The target is a glutaredoxin family protein from Actinomycetes, and the sequence shown may be one domain of it.

Target: MTDDRASRSEGDEAVTDPQGREHLVTLLTRAGCGACEGAKAELLALREEEPFRFEIVDVDEEASSRPGLRAEFGDRLPVVLVDGREHGYWEVDVERLRRDLRK
Starting binder: NLEQYPLPQQLIITRERRRALLRIKFVFFERHKAAKKRSPPDRRLMARSKRKMAILDIPIPRLRRQIKRLKRRIAAAIAAGELPASFAALQ

Predicted starting complex, target first:
């Protein structure tokens, strides 16, 4: 619960991640997307149980800096990426994601 | 016959094909969701919508893999000087 990244090395995560790294979960979103807000809430709730780095990316706001993102994913939002790879879209498969985060 | 087109056109066509199938799948996803929320749930419509989505889950990932292959071939053709560098924008 207390974030101690500043006071500790990455070795503190050895039990939950033998490789000493956290997965990056990216939620791709768009403004005015109710399903995206639902997916965000589910991922925030899961994060209370499972450690992962979490970023939320609005594909329209990032269109000029990352133009391929909207072209690749903009037709099926919300999209969940794990370590940059598509994990699912429209709904969060929480149990499958939990299992994949423990690898 | 897709292979008769230049590589950039193959990518555009394949992307549009996948996008069209995703639009169709989304219609059935929304129908399934609405049928589940009815009182009582409309189990017949739920099952039919799921079957339609399952049919589409065969070609959709195949098209994504084909898109990935086409993107690699275009990148290689640009590196080889066989396509103008401006086609990197299709990535």

Every structure and every binding outcome described here is computed, not measured in a laboratory.

## Variant 1: Leu22Asp and Phe29Trp

Q: Do Leu22Asp and Phe29Trp, both on the binder's helix 1, leave the binding affinity of the starting design intact?

A: No, predicted affinity drops, so the starting design stays the working design. Leu22 lies against the target's Arg76 and Tyr89. Asp22 forms a salt bridge with Arg76 instead, while Trp29 keeps Phe29's contacts with the target's Trp90 and Glu91. Elsewhere, the binder's Arg18 gains hydrogen bonds to the backbone of the target's Ala71 and Glu72, and the binder's Arg23 gains a salt bridge with the target's Asp75. New polar contacts evidently don't guarantee a better prediction. A likely cost is the greasy surface that leucine offers Tyr89, though the two changes are not separated here.

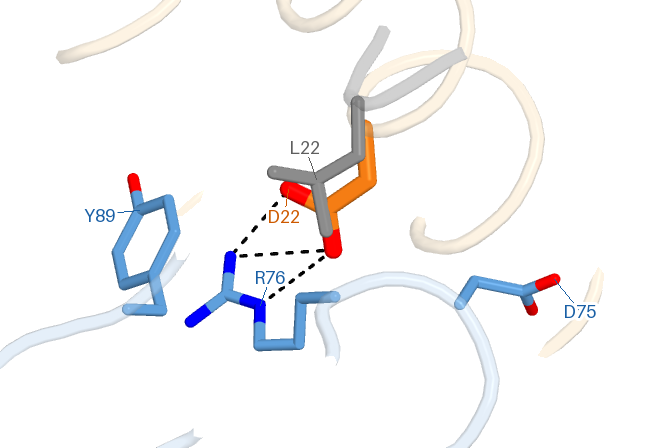
Leu22Asp on the binder, with the old side chain in gray, the new one in orange and the target's Asp75, Arg76 and Tyr89 in blue. The close-ups each come from a single predicted structure, whose polar contacts are dashed; the discussion ignores those that don't recur across predictions.

## Variant 2: Lys25Tyr and Phe29Ala

Q: Should I prioritize Lys25Tyr with Phe29Ala, both on helix 1, when choosing which binders to make?

A: No, deprioritize the pair; binding is predicted to fall sharply, and the working design is unchanged. In that design, Lys25 hydrogen-bonds to the target's Tyr89 and rests against its Trp90, while Phe29 covers Trp90 and Glu91. For the variant, the model finds no placement it can trust, so there are no new contacts to read. Phe29Ala removes a large aromatic side chain, and Lys25Tyr removes a positive charge. Either loss could plausibly hurt, and this variant can't say which matters more.

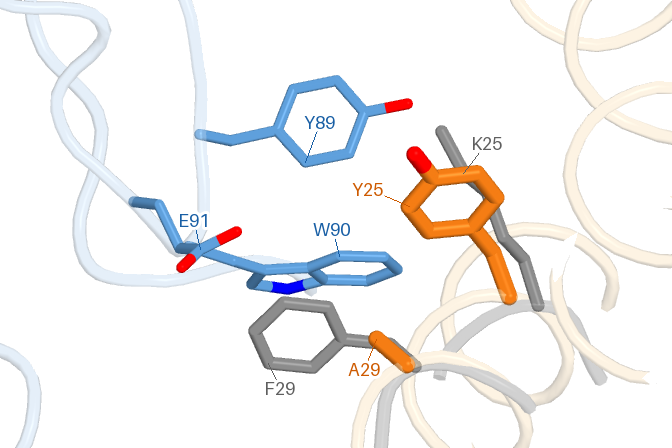
Lys25Tyr and Phe29Ala laid onto the earlier design's pose, with the target's Tyr89, Trp90 and Glu91.

## Variant 3: Lys50Glu, Ser86Ala and Phe87Ala

Q: Tell me if Lys50Glu on helix 2, together with Ser86Ala and Phe87Ala on helix 3, compromises binding.

A: Yes, binding is predicted to be compromised, and the working design stays as it was. None of the three residues has a steady contact with the target, before or after the change. The one gain is at a distance from them in the sequence: the binder's Lys71 forms a salt bridge with the target's Glu72. The contacts therefore don't explain the decline. Residues away from an interface can still matter to the binder's own fold, but nothing here shows that this is the cause.

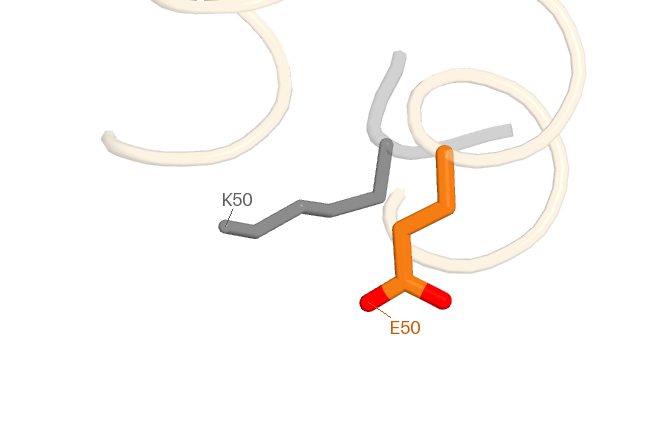
Lys50Glu on the binder, with no target residue close enough to be drawn.

## Variant 4: Arg15Tyr

Q: Which direction does the affinity for the target move with Arg15Tyr, a single change on helix 1?

A: Upward, and by a large margin, according to the prediction. Arg15Tyr is carried forward into the working design. Arg15 has no steady contact with the target, whereas Tyr15 lies against the target's Ala71. The binder's Arg18 also gains a salt bridge with the target's Glu72 and a hydrogen bond to that residue's backbone. Because this is the only change, the improvement belongs to it. The likely reason is that tyrosine's aromatic ring suits small, nonpolar Ala71 better than a charged arginine does.

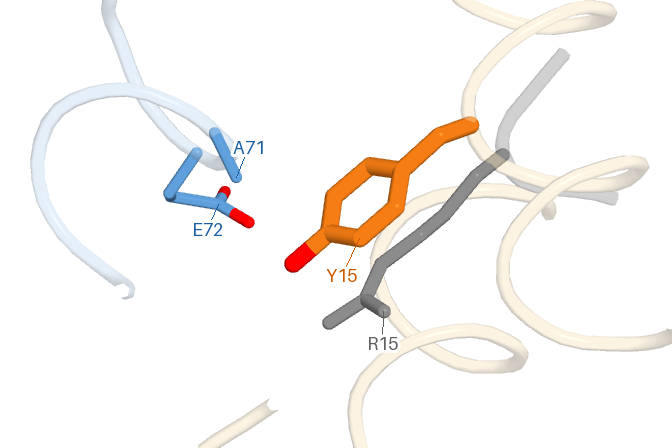
Arg15Tyr on the binder, with the target's Ala71 and Glu72.

## Variant 5: Lys33Leu, Arg64Ala and Ala89Gln

Q: Is binding to the target worse or better with Lys33Leu on helix 1, Arg64Ala on helix 2 and Ala89Gln on helix 3?

A: Much worse, by prediction, so the working design keeps its original residues at all three positions. Arg64 forms a salt bridge with the target's Glu86, although it also sits near the like-charged Arg76. Ala64 has no steady contact at all. Leu33 gains only a marginal touch on the target's Glu91, and Gln89 loses the slight one that Ala89 had with Pro67. The binder's Tyr15 also comes away from the target's Ala71. Losing the positive charge opposite Glu86 is a plausible contributor, but the three changes can't be told apart.

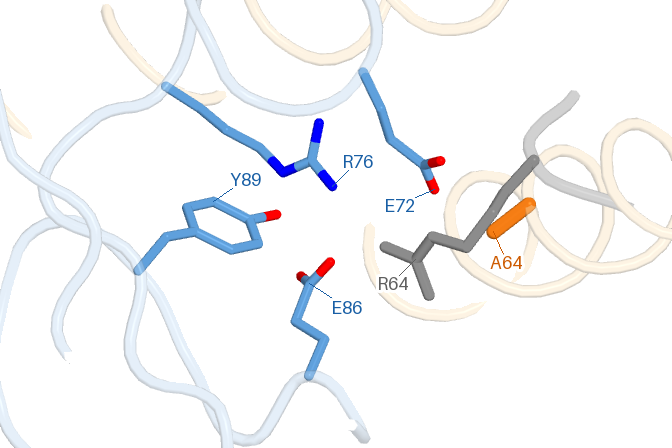
Arg64Ala on the binder, with the target's Glu72, Arg76, Glu86 and Tyr89.

## Variant 6: Arg19Asn

Q: Does Arg19Asn, on helix 1, leave the binding affinity of the binder intact?

A: No, predicted affinity drops a long way, and Arg19 stays in the working design. The contacts alone would not suggest this. Arg19 lies against the target's Asp75; Asn19 does too, and adds a hydrogen bond to it. The binder's Arg18 also gains a hydrogen bond to the backbone of the target's Ala71, and the binder's Lys71 gains a salt bridge with the target's Glu72. What does disappear is a positive charge beside the negative Asp75. That may be the cost, since asparagine is polar but neutral.

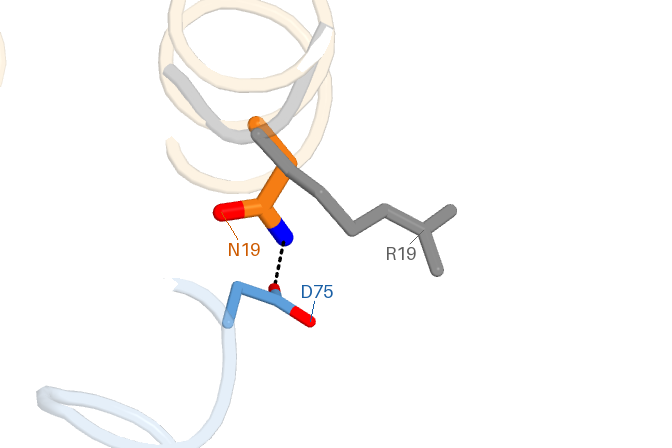
Arg19Asn on the binder, with the target's Asp75.

## Variant 7: Arg18Ala

Q: Should I prioritize Arg18Ala, on helix 1, when choosing which binders to make?

A: No, deprioritize it; binding is predicted to fall far below that of the working design, which keeps Arg18. This arginine forms a salt bridge with the target's Glu72 and a hydrogen bond to its backbone, while sitting near the like-charged Arg76. Ala18 makes no steady contact, and the whole binder shifts in its modelled position. As a single change, it points clearly to Arg18. The simplest inference is that alanine, small and uncharged, can't replace arginine's attraction to Glu72.

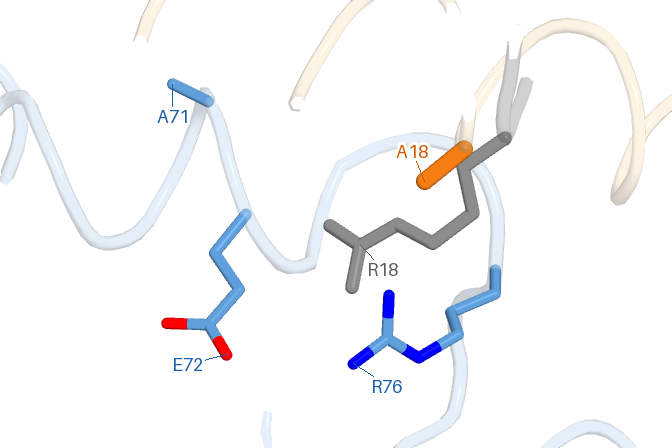
Arg18Ala on the binder, with the target's Ala71, Glu72 and Arg76.

## Variant 8: Leu22Asp and Lys33Glu

Q: Tell me if Leu22Asp with Lys33Glu, both on helix 1, compromises binding.

A: Yes, binding is predicted to be badly compromised, and neither change is kept. In the working design, Leu22 lies against the target's Arg76, Tyr89 and Trp90, while Lys33 has no steady contact. The model can't place this variant with confidence, so any new contacts remain unknown. Asp22 puts a charge where a greasy side chain had faced two aromatic residues, which is a reasonable suspect. Lys33Glu also reverses a charge, however, and its share of the loss is not isolated.

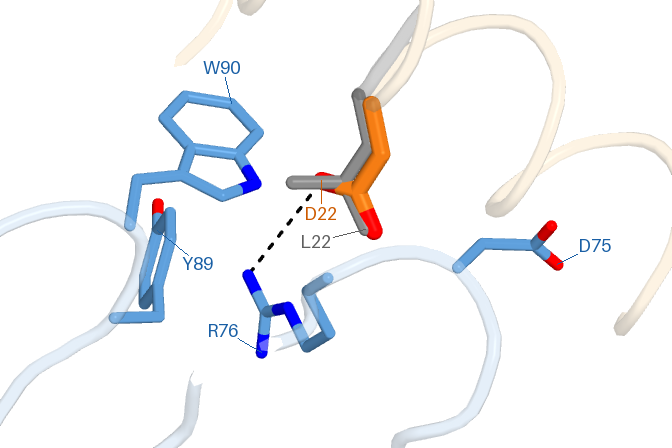
Leu22Asp on the binder, with the target's Asp75, Arg76, Tyr89 and Trp90.

## Variant 9: Lys25Glu

Q: Which direction does the affinity for the target move with Lys25Glu, a single change on helix 1?

A: Downward, by a large predicted margin, so Lys25 remains in the working design. Lys25 hydrogen-bonds to the target's Tyr89 and rests against its Trp90. With Glu25, the model no longer finds a dependable placement for the binder. Nothing else is altered, so the loss can be assigned to this position. Positive side chains often sit well beside aromatic rings, and negative ones generally do not, which may be why the reversed charge is so poorly tolerated.

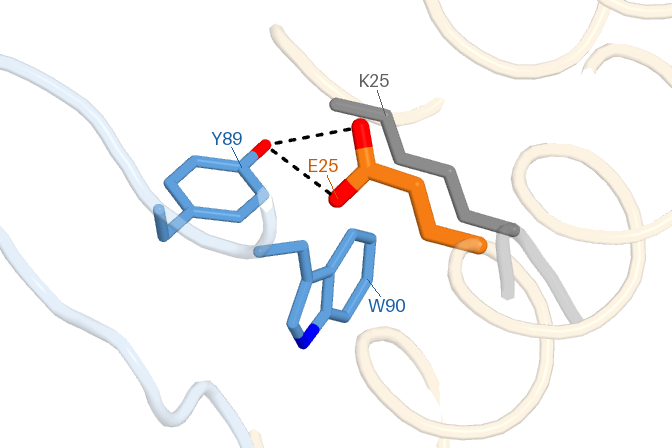
Lys25Glu on the binder, with the target's Tyr89 and Trp90.

## Variant 10: Tyr15Arg, Phe26Lys and Arg38Gln

Q: Is binding to the target worse or better with Tyr15Arg and Phe26Lys on helix 1 and Arg38Gln in a loop?

A: Worse, the model predicts, and the working design is left alone. Tyr15Arg restores the starting residue, and Arg15 makes only a fleeting contact with the target's Ala71, where Tyr15 lies firmly against it. Lys26 still rests against the target's Trp90, as Phe26 does, and position 38 has no steady contact either way. The binder's Arg18 loses its hydrogen bond to the backbone of the target's Glu72, while the binder's Arg64 comes to lie against the target's Glu86. The weaker contact at position 15 fits the decline, but the shared test leaves its weight uncertain.

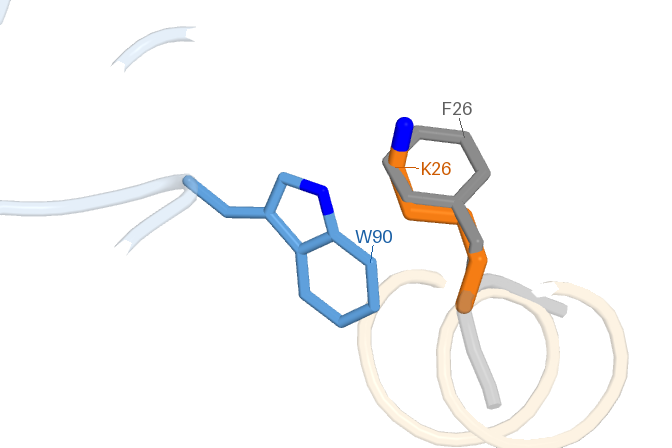
Phe26Lys on the binder, with the target's Trp90.

## Variant 11: Tyr15Trp and Lys33His

Q: Do Tyr15Trp and Lys33His, both on helix 1, leave the binding affinity of the binder intact?

A: No, predicted affinity drops steeply, and both original residues stay. Trp15 has no steady contact, so Tyr15's hold on the target's Ala71 is gone. His33 only grazes the target's Glu91. The binder's Arg18 gives up both its salt bridge with the target's Glu72 and its hydrogen bond to that residue's backbone, pairing with Glu86 instead, while the binder's Lys71 pairs with Glu72. Tryptophan is aromatic too, so its greater bulk may be the difficulty, although Lys33His could also contribute.

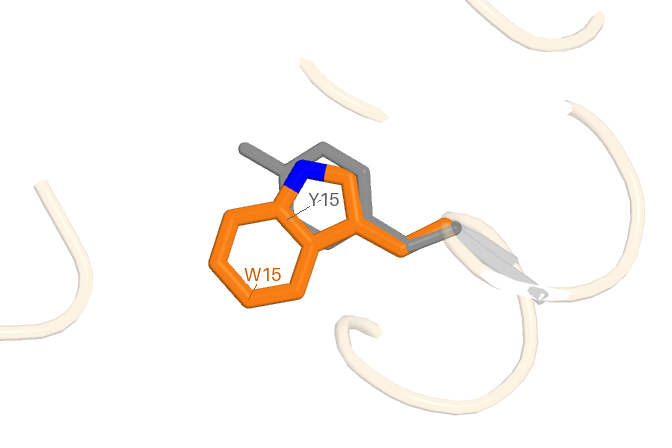
Tyr15Trp, with the old binder laid onto the new pose and no target residue close enough to be drawn.

## Variant 12: Leu22Arg and Phe29Trp

Q: Should I prioritize Leu22Arg with Phe29Trp, both on helix 1, when choosing which binders to make?

A: No, deprioritize the pair; binding is predicted to fall heavily, and the working design stands. Leu22 lies against the target's Arg76, Tyr89 and Trp90, and Phe29 against Trp90 and Glu91. The variant has no reliable modelled placement, so its contacts can't be compared. Arg22 carries the opposite charge to the Asp22 tried earlier, yet the prediction is again unfavorable. That hints that position 22 needs a greasy side chain rather than a charge of either sign, with Phe29Trp an unresolved partner.

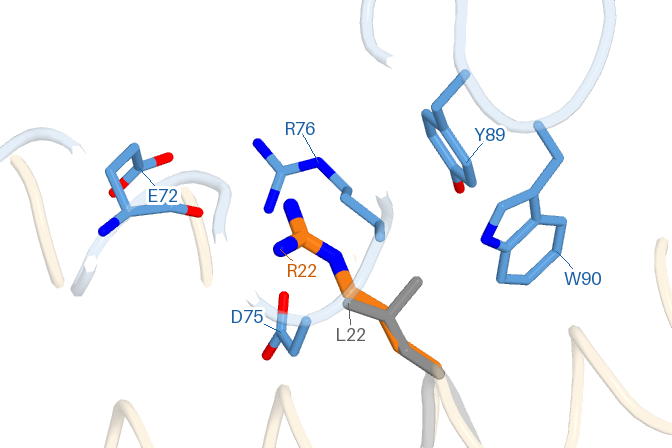
Leu22Arg laid onto the earlier design's pose, with the target's Glu72, Asp75, Arg76, Tyr89 and Trp90.

## Variant 13: Phe26His and Val27Pro

Q: Tell me if Phe26His with Val27Pro, neighbors on helix 1, compromises binding.

A: It doesn't; it is predicted to strengthen it, and both changes join the working design. His26 rests against the target's Trp90 just as Phe26 does, and position 27 has no steady contact before or after. The gains lie elsewhere on the binder: Arg18 adds a salt bridge with the target's Asp75, Leu22 reaches the same Asp75, and Lys71 forms a salt bridge with the target's Glu72. These extra charge pairings fit the improvement. Which of the two changes brings them about is unknown, and proline within a helix is usually a risk.

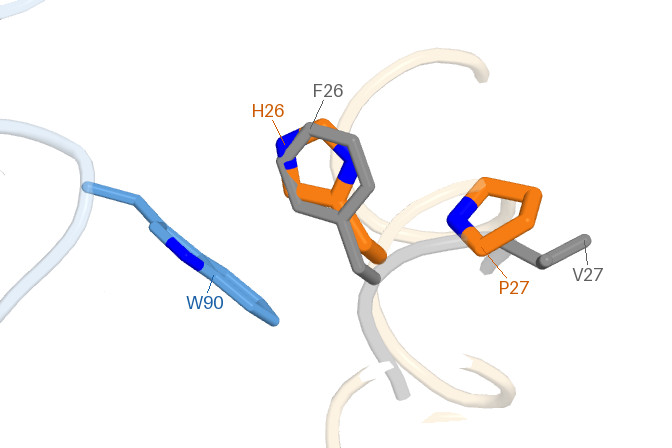
Phe26His and Val27Pro on the binder, with the target's Trp90.

## Variant 14: Leu22Lys and Phe29Trp

Q: Which direction does the affinity for the target move with Leu22Lys and Phe29Trp, both on helix 1?

A: Downward, and far, by prediction; neither change is adopted. Leu22 now lies against the target's Asp75, Arg76, Tyr89 and Trp90, and Phe29 still covers Trp90 and Glu91. The model again gives no placement worth trusting, so the new contacts are unknown. Lysine has a long carbon chain but ends in a charge, and that charge may be what this partly aromatic patch disfavors. Phe29Trp is present here as well, so the blame can't be fixed on position 22 alone.

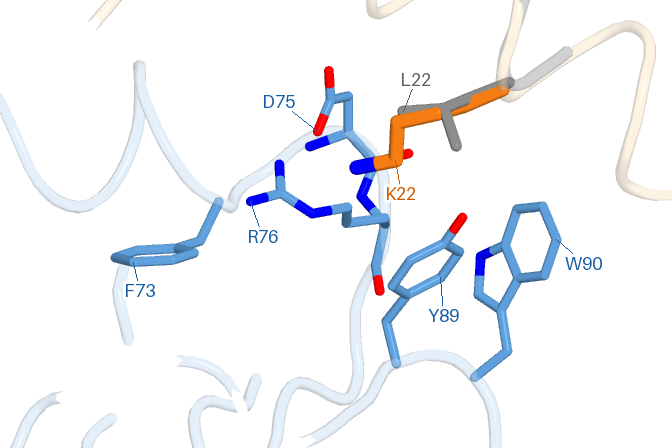
Leu22Lys laid onto the earlier design's pose, with the target's Phe73, Asp75, Arg76, Tyr89 and Trp90.

## Variant 15: Arg18Lys, Lys25Ile and His26Met

Q: Is binding to the target worse or better with Arg18Lys, Lys25Ile and His26Met, all on helix 1?

A: Far worse, in the model's estimate, so the working design keeps all three residues. Arg18 forms salt bridges with the target's Glu72 and Asp75 and a hydrogen bond to the backbone of Glu72. Lys25 hydrogen-bonds to the target's Tyr89 and rests against Trp90, which His26 also touches. The variant's placement is too uncertain to interpret. Lys18 keeps the positive charge, but Ile25 can't replace lysine's charge or hydrogen bond, which is one plausible cause among three changes.

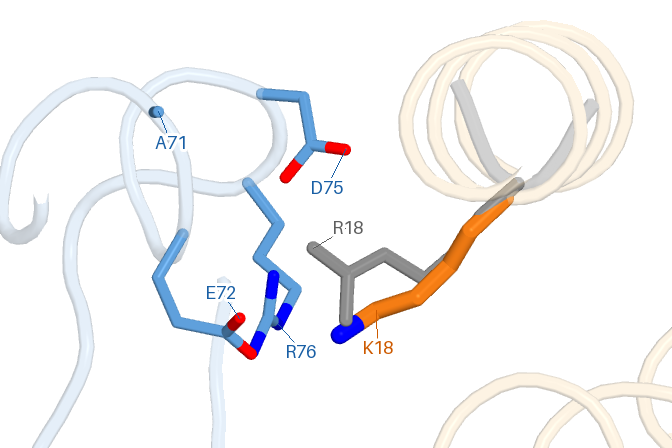
Arg18Lys laid onto the earlier design's pose, with the target's Ala71, Glu72, Asp75 and Arg76.

## Variant 16: Gln4Lys, Glu16Asp and Leu21Ala

Q: Do Gln4Lys in a loop and Glu16Asp and Leu21Ala on helix 1 leave the binding affinity of the binder intact?

A: No, predicted affinity actually increases, and all three changes enter the working design. None of these positions has a steady contact with the target, before or after. The contacts therefore offer no explanation, and the gain can't be divided among the three. Gln4Lys adds a positive charge, Glu16Asp keeps a negative one on a shorter side chain, and Leu21Ala trims a greasy one. Any of these might act indirectly, but that remains a guess.

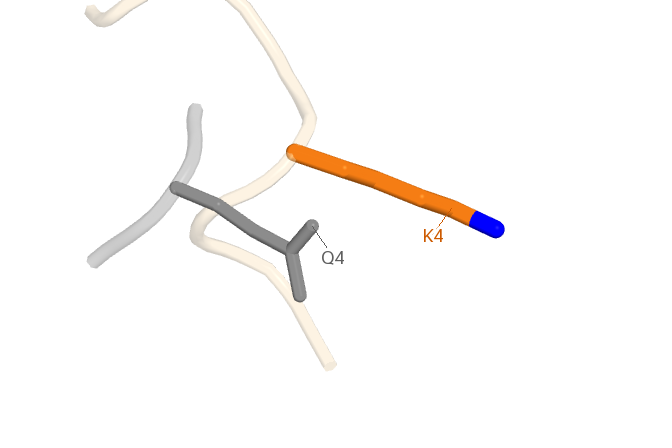
Gln4Lys on the binder, with no target residue close enough to be drawn.

## Variant 17: Arg18Glu, Ala89Val and Gln91Asn

Q: Should I prioritize Arg18Glu on helix 1, Ala89Val on helix 3 and Gln91Asn in the end loop when choosing which binders to make?

A: No, deprioritize the set; binding is predicted to fall, and the working design is retained. Arg18 forms salt bridges with the target's Glu72 and Asp75 and hydrogen bonds to the backbone of Ala71 and Glu72. Glu18 swaps all of this for one salt bridge with the target's Arg76. Val89 still lies against the target's Pro67, and position 91 keeps its faint contact with Gly68. The binder's Arg23 gains a salt bridge with Asp75, and its Arg64 now lies against Arg76. A negative side chain near the acidic Glu72 and Asp75 is the likeliest problem, though it is not tested alone.

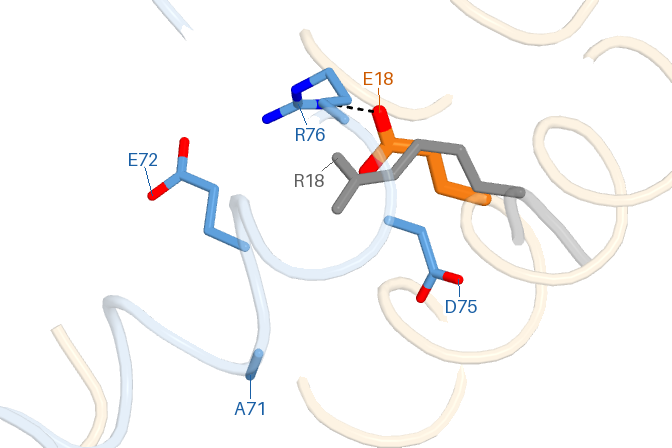
Arg18Glu on the binder, with the target's Ala71, Glu72, Asp75 and Arg76.

## Variant 18: His26Phe and Asp57Gln

Q: Tell me if His26Phe on helix 1 with Asp57Gln on helix 2 compromises binding.

A: Yes, binding is predicted to be severely compromised, and neither change is taken up. Phe26 rests against the target's Trp90 just as His26 does, and Gln57 gains a slight touch on the target's Tyr89. The losses are elsewhere on the binder: Tyr15 leaves the target's Glu72, Arg18 loses its salt bridge with Asp75, and Leu22 no longer reaches Asp75. Those losses fit the decline, but how the two changes cause them is not clear from the contacts.

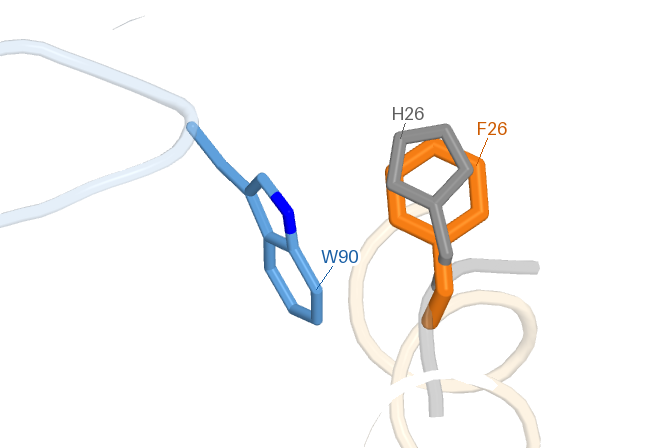
His26Phe on the binder, with the target's Trp90.

## The best design

The working design after variant 16 is the overall best, and it is predicted to bind far better than the starting design. It carries Arg15Tyr, then Phe26His and Val27Pro, then Gln4Lys, Glu16Asp and Leu21Ala.

Final binder: NLEKYPLPQQLIITYDRRRAALRIKHPFFERHKAAKKRSPPDRRLMARSKRKMAILDIPIPRLRRQIKRLKRRIAAAIAAGELPASFAALQ

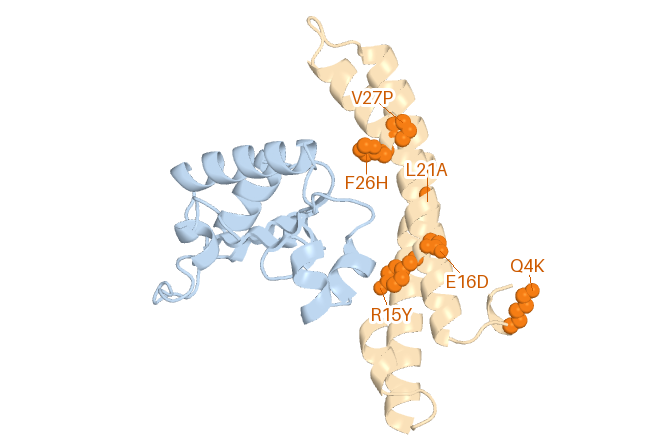
The whole final complex, with the target in pale blue, the binder in pale orange and the side chains that differ from the start as orange spheres.

## What this target wants from a binder

The predictions favor a helix 1 that offers the target two kinds of surface. One is positive, facing the target's acidic Glu72 and Asp75. Arg18 and Arg19 supply it, and single changes to Ala18 or Asn19 are each predicted to cost a great deal. A negative residue at 18 also does poorly, though only in a mixed set.

The other surface meets the target's Tyr89 and Trp90. Lys25 is favored there: Glu25 fails alone, and Tyr25 and Ile25 fail in combinations. Leu22 should stay greasy, since Asp, Arg and Lys all do badly, always with a partner change. Phe29 is best kept, although its replacements were never tested alone.

At position 15, tyrosine is preferred beside the target's Ala71. Arginine is clearly poorer, and tryptophan looks poorer in a paired test. At position 26, histidine is in the best design, but its own share of the gain is unknown. On helix 2, Arg64 and Lys71 pair with the target's Glu86 and Glu72; the case for keeping Arg64 rests on one mixed variant, and Lys71 was never changed.

Above all, avoid removing positive charge near Glu72 and Asp75, or placing charge at position 22. Treat a new contact as a clue rather than proof, because several variants gain contacts and are still predicted to bind worse.